Design report: a nanobody against a GH3 family domain-containing protein

The site poses a mixed chemical problem. Its helices offer leucines, alanines, a phenylalanine and a tryptophan, which favor nonpolar contact, while the neighboring loops carry arginines and polar groups that call for charge pairing or hydrogen bonds. A binder must satisfy both kinds of surface at once. The target is a GH3 family domain-containing protein from Streptomyces melanogenes, and the binder is a nanobody. All structures and outcomes below were computed; no assay was run.

Target sequence: LSNTAGERLRDAHVLRALTTALAGGGLELRNTACRVRRDGRGTPAYEFALAPHTPWTDDETDRFLGRLDRALGDESPGYRRARAERRLGAPTALRLPADAFARDWQESVAGGIRPTQVKDRLFRQDPAQWRRLTGRTPE

Starting binder sequence: EVQLVESGGGLVQTGGSLRLSCTASGSLSSLNKVGWYRQVPGTQYELVAGIDGEEFLVYEDSVKGRFTISRDNAKNTLYLQMNSLKPEDTGMYYCAGETELGFEMSWGQGTQVTVSS

Predicted starting complex, target first:
């Protein structure tokens, strides 16, 4: 459950919304992760890490984010309300190299990960996990 | 739902070879981060070898150069070629893959590999 501004997003909500948003554009994406990031005014918004095998154009990415925003609102009334009331910003994208999730997986394996615990976590607010995936230090 | 069935395990002498197969009931290409895991009873599972997407391969350090993972989409099958086997390779080997977007795993029931001295 992710709840920064009343959105109350569960993994299942986001998975269904992602599936809908990808299907709407005929886009391919094998993995994603997100975190809440704040803009310069402190408004929270979800940032999604994207590493499709075939890079998306800027237009495809913008349309995907628009479809994702709508689908999240359809899955969660709290998300729709938080967006409408400007307590939560629109989702944004962080584009990564196509091998980012594979590299992250390989580094995780070096730590002796049990198979029942081998999951890419959707909500990666932990700075160390985000840095390992993205190469970026969260704010 | 994709079901995974492993085969090809058995008893082999040190230095020998085995080829494991994993056949998917659905499309193998629908799984993400598909691979082979192993467990010695009483220990943690380890990823032995995996494929992420179409071309990104992952191997545990101790098997590099000895094991080769491959995929045959026409036969809907994932393979693990294991050469130069050592007693330390003994364990139950599982085929597993992540469902769309990586949130859930499908697992086979496992096949036993036993490497004698």

Residues are numbered sequentially along each chain. In the starting model, binder L101 and F103 in CDR3 reached target L15, and L101 also met L18, L22, L29 and N31. In CDR1, N32 bonded to the backbone of target R30. In CDR2, F56 covered target A98, D99 and A102, and V58 lay on W105 and Q106. Each round changed the template, meaning the best design so far.

Round 1. The change was D52M, in CDR2. Probably, D52M left the binder binding the target more tightly, and it was carried forward. D52 had made a side-chain hydrogen bond to the backbone of target A102 and packed against A102 and W105. M52 gave up that bond but kept both neighbors and added F101. Elsewhere, binder E100 gained a salt bridge with target R30. A likely reason is that a nonpolar side chain suits this largely nonpolar patch better than a charged one.

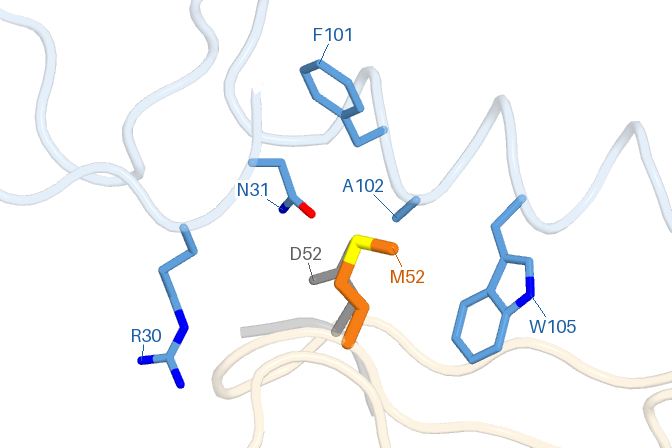
D52M in close-up, with the old side chain gray, the new one orange, and target residues R30, N31, F101, A102 and W105 blue. These views use one predicted model apiece and draw its polar contacts as dashes; the text goes by what most predictions agree on, which may be fewer bonds.

Round 2. The change was F56S, in CDR2. Assuming the binder acquired F56S, its complex with the target was predicted to be far less stable, and the template was kept. F56 had rested on target A98, D99 and A102. S56 could not be placed with confidence, so its own contacts are unknown. Serine is small and polar, and probably could not replace the aromatic surface.

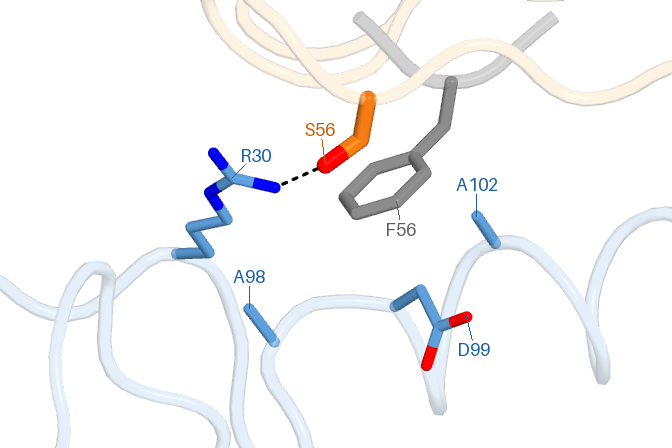
F56S in close-up, with target residues R30, A98, D99 and A102.

Round 3. The changes were K33R + V34I, both in CDR1. If K33R + V34I were engineered into this binder, the target would be expected to find it a looser partner; the template was kept. K33 had packed on target W105 and formed a salt bridge with D120. R33 kept W105 but lost the salt bridge, although arginine is also positively charged. V34 had only grazed W105, and I34 held no steady contact. The salt bridge between binder E100 and target R30 also disappeared. Losing two charge pairings may explain the result, but the two changes were not separated.

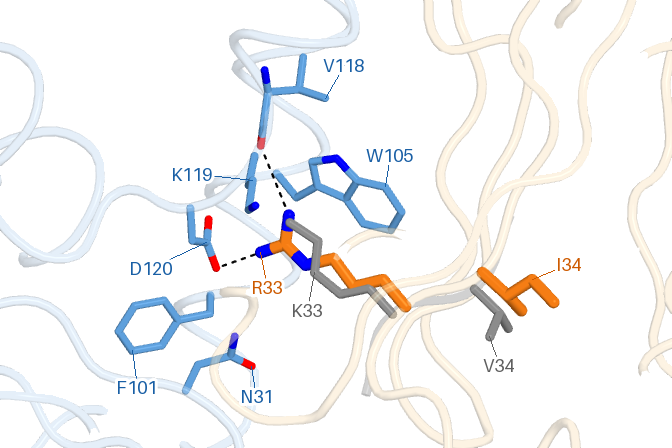
K33R + V34I in close-up, with target residues N31, F101, W105, V118, K119 and D120.

Round 4. The change was K33Y, in CDR1. The K33Y variant probably bound much less strongly, and the template was kept. The lysine being replaced again packed on target W105 and paired with D120. The model gave no reliable position for Y33. Tyrosine carries no positive charge to pair with D120, which is a plausible reason for the loss.

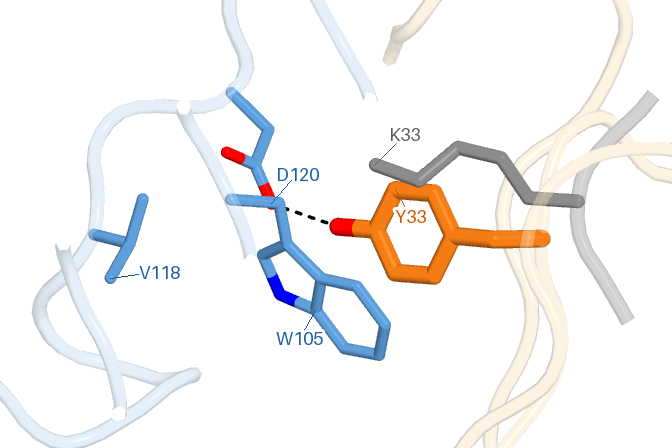
K33Y in close-up, with target residues W105, V118 and D120.

Round 5. The change was A96Y, in CDR3. Probably, A96Y left the binder binding the target more tightly, and it joined D52M in the template. A96 had made no steady contact, whereas Y96 packed on target W105 and P115. Nearby, binder Y37 also met P115, Y45 met R114, and V58 reached A102. The larger aromatic side chain likely helped by covering surface that alanine was too small to reach.

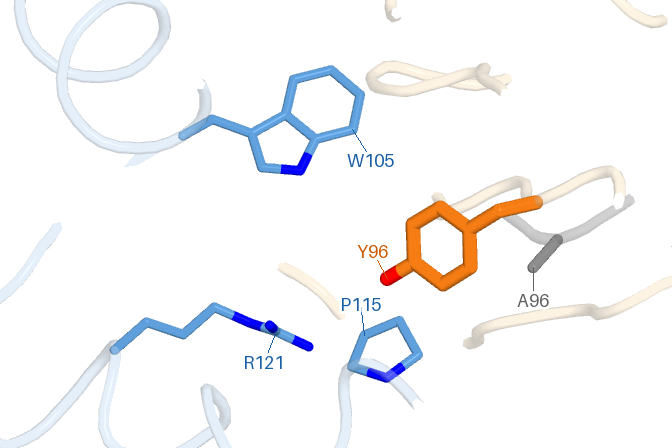
A96Y in close-up, with target residues W105, P115 and R121.

Round 6. The change was G53E, in CDR2. Assuming the binder acquired G53E, the complex with the target was predicted to be far less stable, and the template was kept. G53 had merely brushed target R30. E53 packed on R30 and hydrogen-bonded to N31, but the whole binder shifted and N32 lost its contacts with both residues, including the bond to the R30 backbone. Gains by K33, Y37 and Y45 evidently did not compensate. The added bulk may have displaced N32.

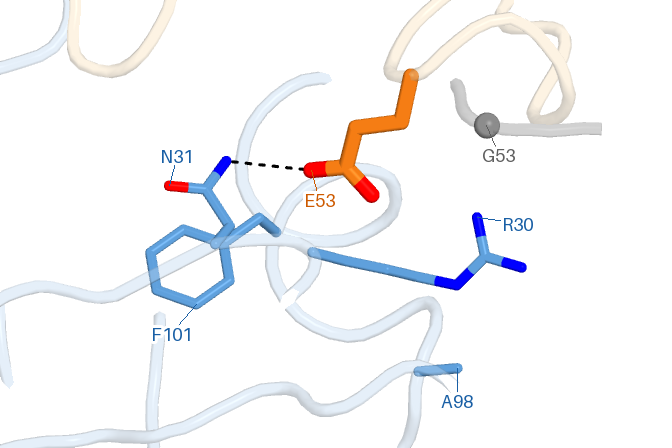
G53E in close-up, with target residues R30, N31, A98 and F101.

Round 7. The change was F56G, in CDR2. If F56G were engineered into this binder, the target would be expected to find it a looser partner; the template was kept. The contacts of F56 with target A98, D99 and A102 vanished, and G56 made no steady ones. Binder Y37 lost P115, and E55 lost its hydrogen bond to H53. Glycine has no side chain with which to cover the patch, which probably accounts for much of the loss.

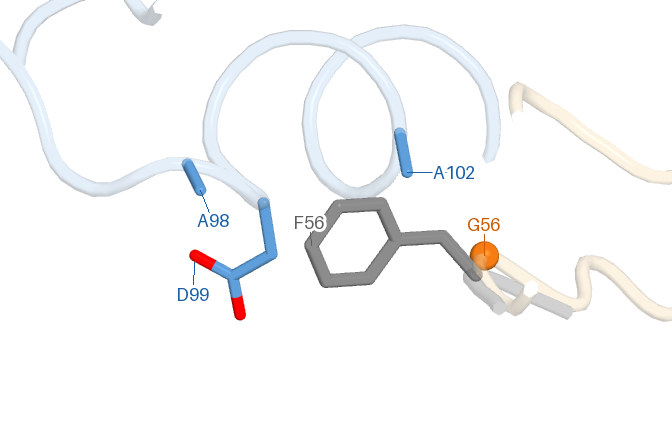
F56G in close-up, with target residues A98, D99 and A102.

Round 8. The changes were K33M in CDR1 + V58Y in CDR2. The K33M + V58Y variant probably bound much less strongly, and the template was kept. K33 had packed on target W105, and V58 on A102, W105 and Q106. Neither new side chain could be placed confidently, so the contacts do not explain the result, nor do they show which change mattered more.

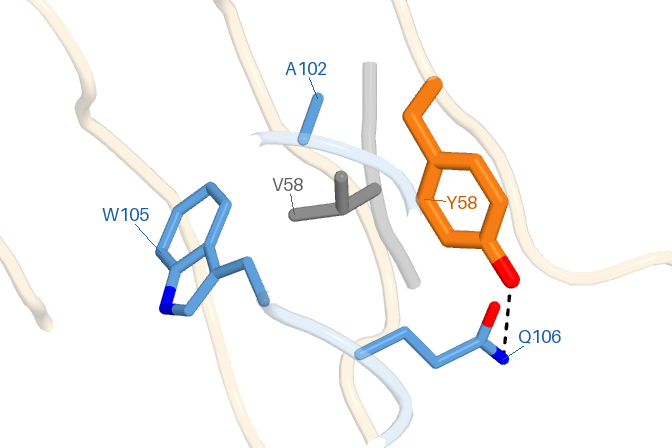
V58Y in close-up, with target residues A102, W105 and Q106.

Round 9. The changes were Y96M + E100D, both in CDR3. Probably, Y96M + E100D left the binder binding the target more tightly, and both were carried forward. M96 kept target W105 but gave up P115. D100 kept its packing and salt bridge with R30, while the like charge of target E28, close to E100 before, was no longer near. Binder Y45 gained a backbone hydrogen bond with G112 and packing on P115. Relief of charge repulsion may have contributed, though the share of each change is unknown.

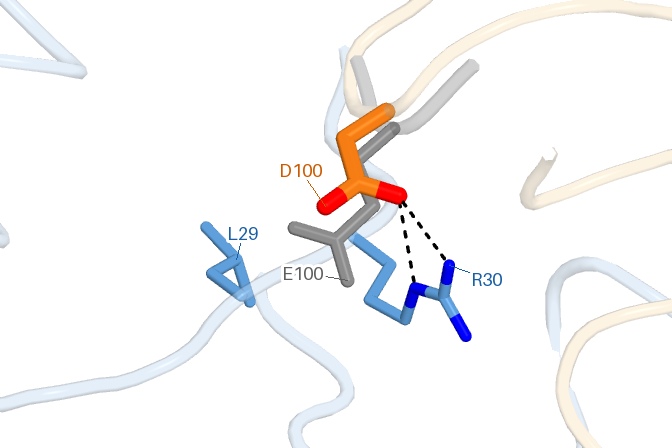
E100D in close-up, with target residues L29 and R30.

Round 10. The change was F56L, in CDR2. Assuming the binder acquired F56L, the complex with the target was predicted to be far less stable, and the template was kept. L56 held on to target A102 but lost A98 and D99. The binder shifted, and Y37 and Y45 lost contacts with V118, I113 and P115. Leucine is nonpolar but not aromatic, which suggests that greasiness alone does not replace the ring here.

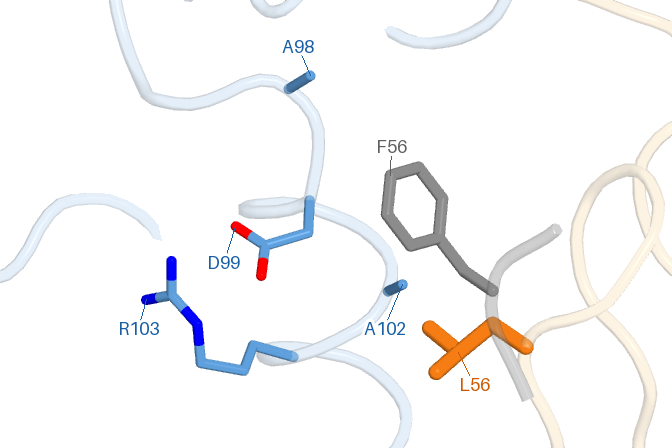
F56L in close-up, with target residues A98, D99, A102 and R103.

Round 11. The change was L101P, in CDR3. If L101P were engineered into this binder, the target would be expected to find it a much looser partner; the template was kept. L101 had packed on target L29, R30 and N31 and shared a backbone hydrogen bond with R30. P101 had no dependable modelled position. Proline's rigid ring restricts the backbone, which may be incompatible with that pairing.

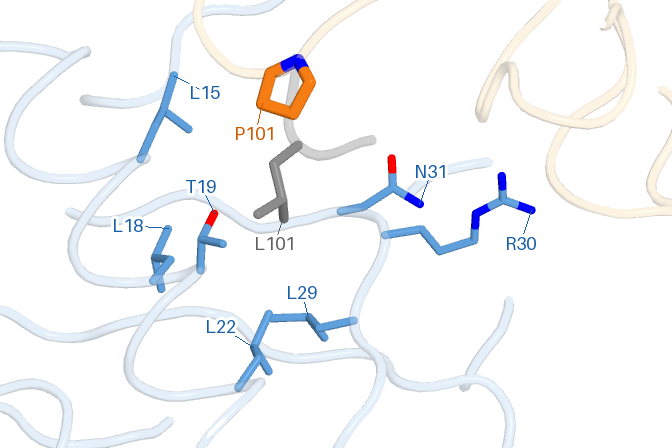
L101P in close-up, with the variant laid onto the earlier design's pose and target residues L15, L18, T19, L22, L29, R30 and N31.

Round 12. The changes were G102L + F103G, both in CDR3. The G102L + F103G variant probably bound much less strongly, and the template was kept. G102 had made a backbone hydrogen bond to target K119, and F103 had packed on L15; both contacts were lost. L102 turned to R121 and L122, while G103 only skimmed R121. Binder Y37 and Y45 also lost V118. Removing the large side chain at 103 probably hurt, but the pair cannot be untangled.

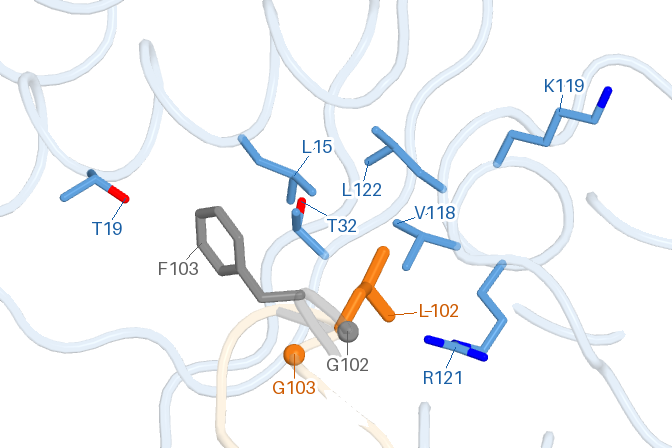
G102L + F103G in close-up, with target residues L15, T19, T32, V118, K119, R121 and L122.

Round 13. The change was D100Y, in CDR3. Probably, D100Y left the binder binding the target less tightly, and the template was kept. Y100 still packed on target R30 but no longer formed a salt bridge with it. N32 lost its packing on R30, and Y45 lost its backbone bond with G112. The missing negative charge is the simplest explanation.

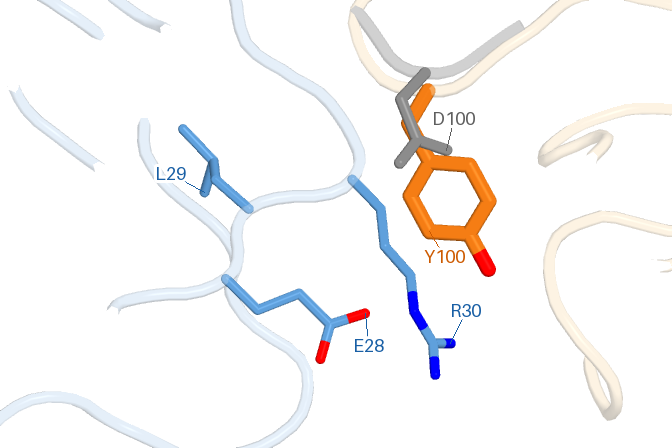
D100Y in close-up, with target residues E28, L29 and R30.

Round 14. The changes were G102R + F103L, both in CDR3. Assuming the binder acquired G102R + F103L, the complex with the target was predicted to be less stable, and the template was kept. R102 packed on target D120 and hydrogen-bonded to its backbone, but the bond from G102 to K119 was gone. L103 stayed on L15. Binder E98 came close to D120, and Y45 lost G112 and V118. That new like-charge approach may have offset the gain at 102, though the two changes were not tested apart.

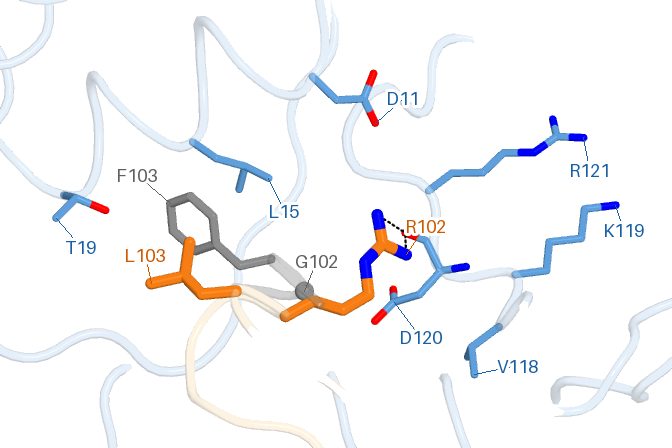
G102R + F103L in close-up, with target residues D11, L15, T19, V118, K119, D120 and R121.

Round 15. The changes were M52D in CDR2 + D100F in CDR3. If M52D + D100F were engineered into this binder, the target would be expected to find it a looser partner; the template was kept. D52 regained the hydrogen bond to the backbone of target A102 but lost N31 and F101. F100 packed on L15 and gave up the salt bridge with R30. N32 lost contacts with R30 and N31. Loss of the charge pairing is a likely factor, but the changes came together.

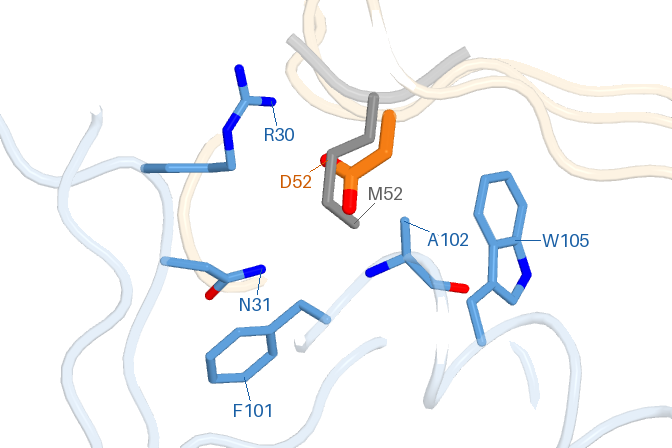
M52D + D100F in close-up, with target residues R30, N31, F101, A102 and W105.

The best design was therefore the template from round 9, which differs from the start by D52M, A96M and E100D. It was predicted to bind far more strongly than the starting binder.

Final binder sequence: EVQLVESGGGLVQTGGSLRLSCTASGSLSSLNKVGWYRQVPGTQYELVAGIMGEEFLVYEDSVKGRFTISRDNAKNTLYLQMNSLKPEDTGMYYCMGETDLGFEMSWGQGTQVTVSS

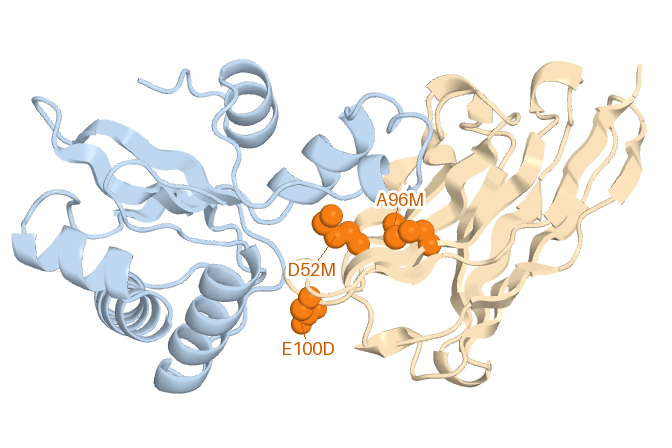
The whole final complex, with the target pale blue, the binder pale orange, and the side chains that differ from the start shown as orange spheres.

What this target wants from a binder

The predictions favor a nonpolar side chain at 52, against target F101, A102 and W105, and an aromatic one at 56, where serine, glycine and leucine all fared worse than phenylalanine. At 96, a side chain large enough to reach W105 is favored over alanine; tyrosine and methionine were not compared in isolation. At 100, a short acidic residue suits R30, and losing that charge was unfavorable.

Lysine is the safest choice at 33, although only tyrosine was tested there alone. Leucine is favored at 101 and glycine at 53. Keeping G102 and F103 is also favored, with less certainty about each, since they were only changed together. V58 is best left alone for now, as its one replacement came paired with K33M.

The main things to avoid are proline at 101, bulky charge at 53, and any swap that gains a local contact while costing N32 or Y45 their hold on the target loops.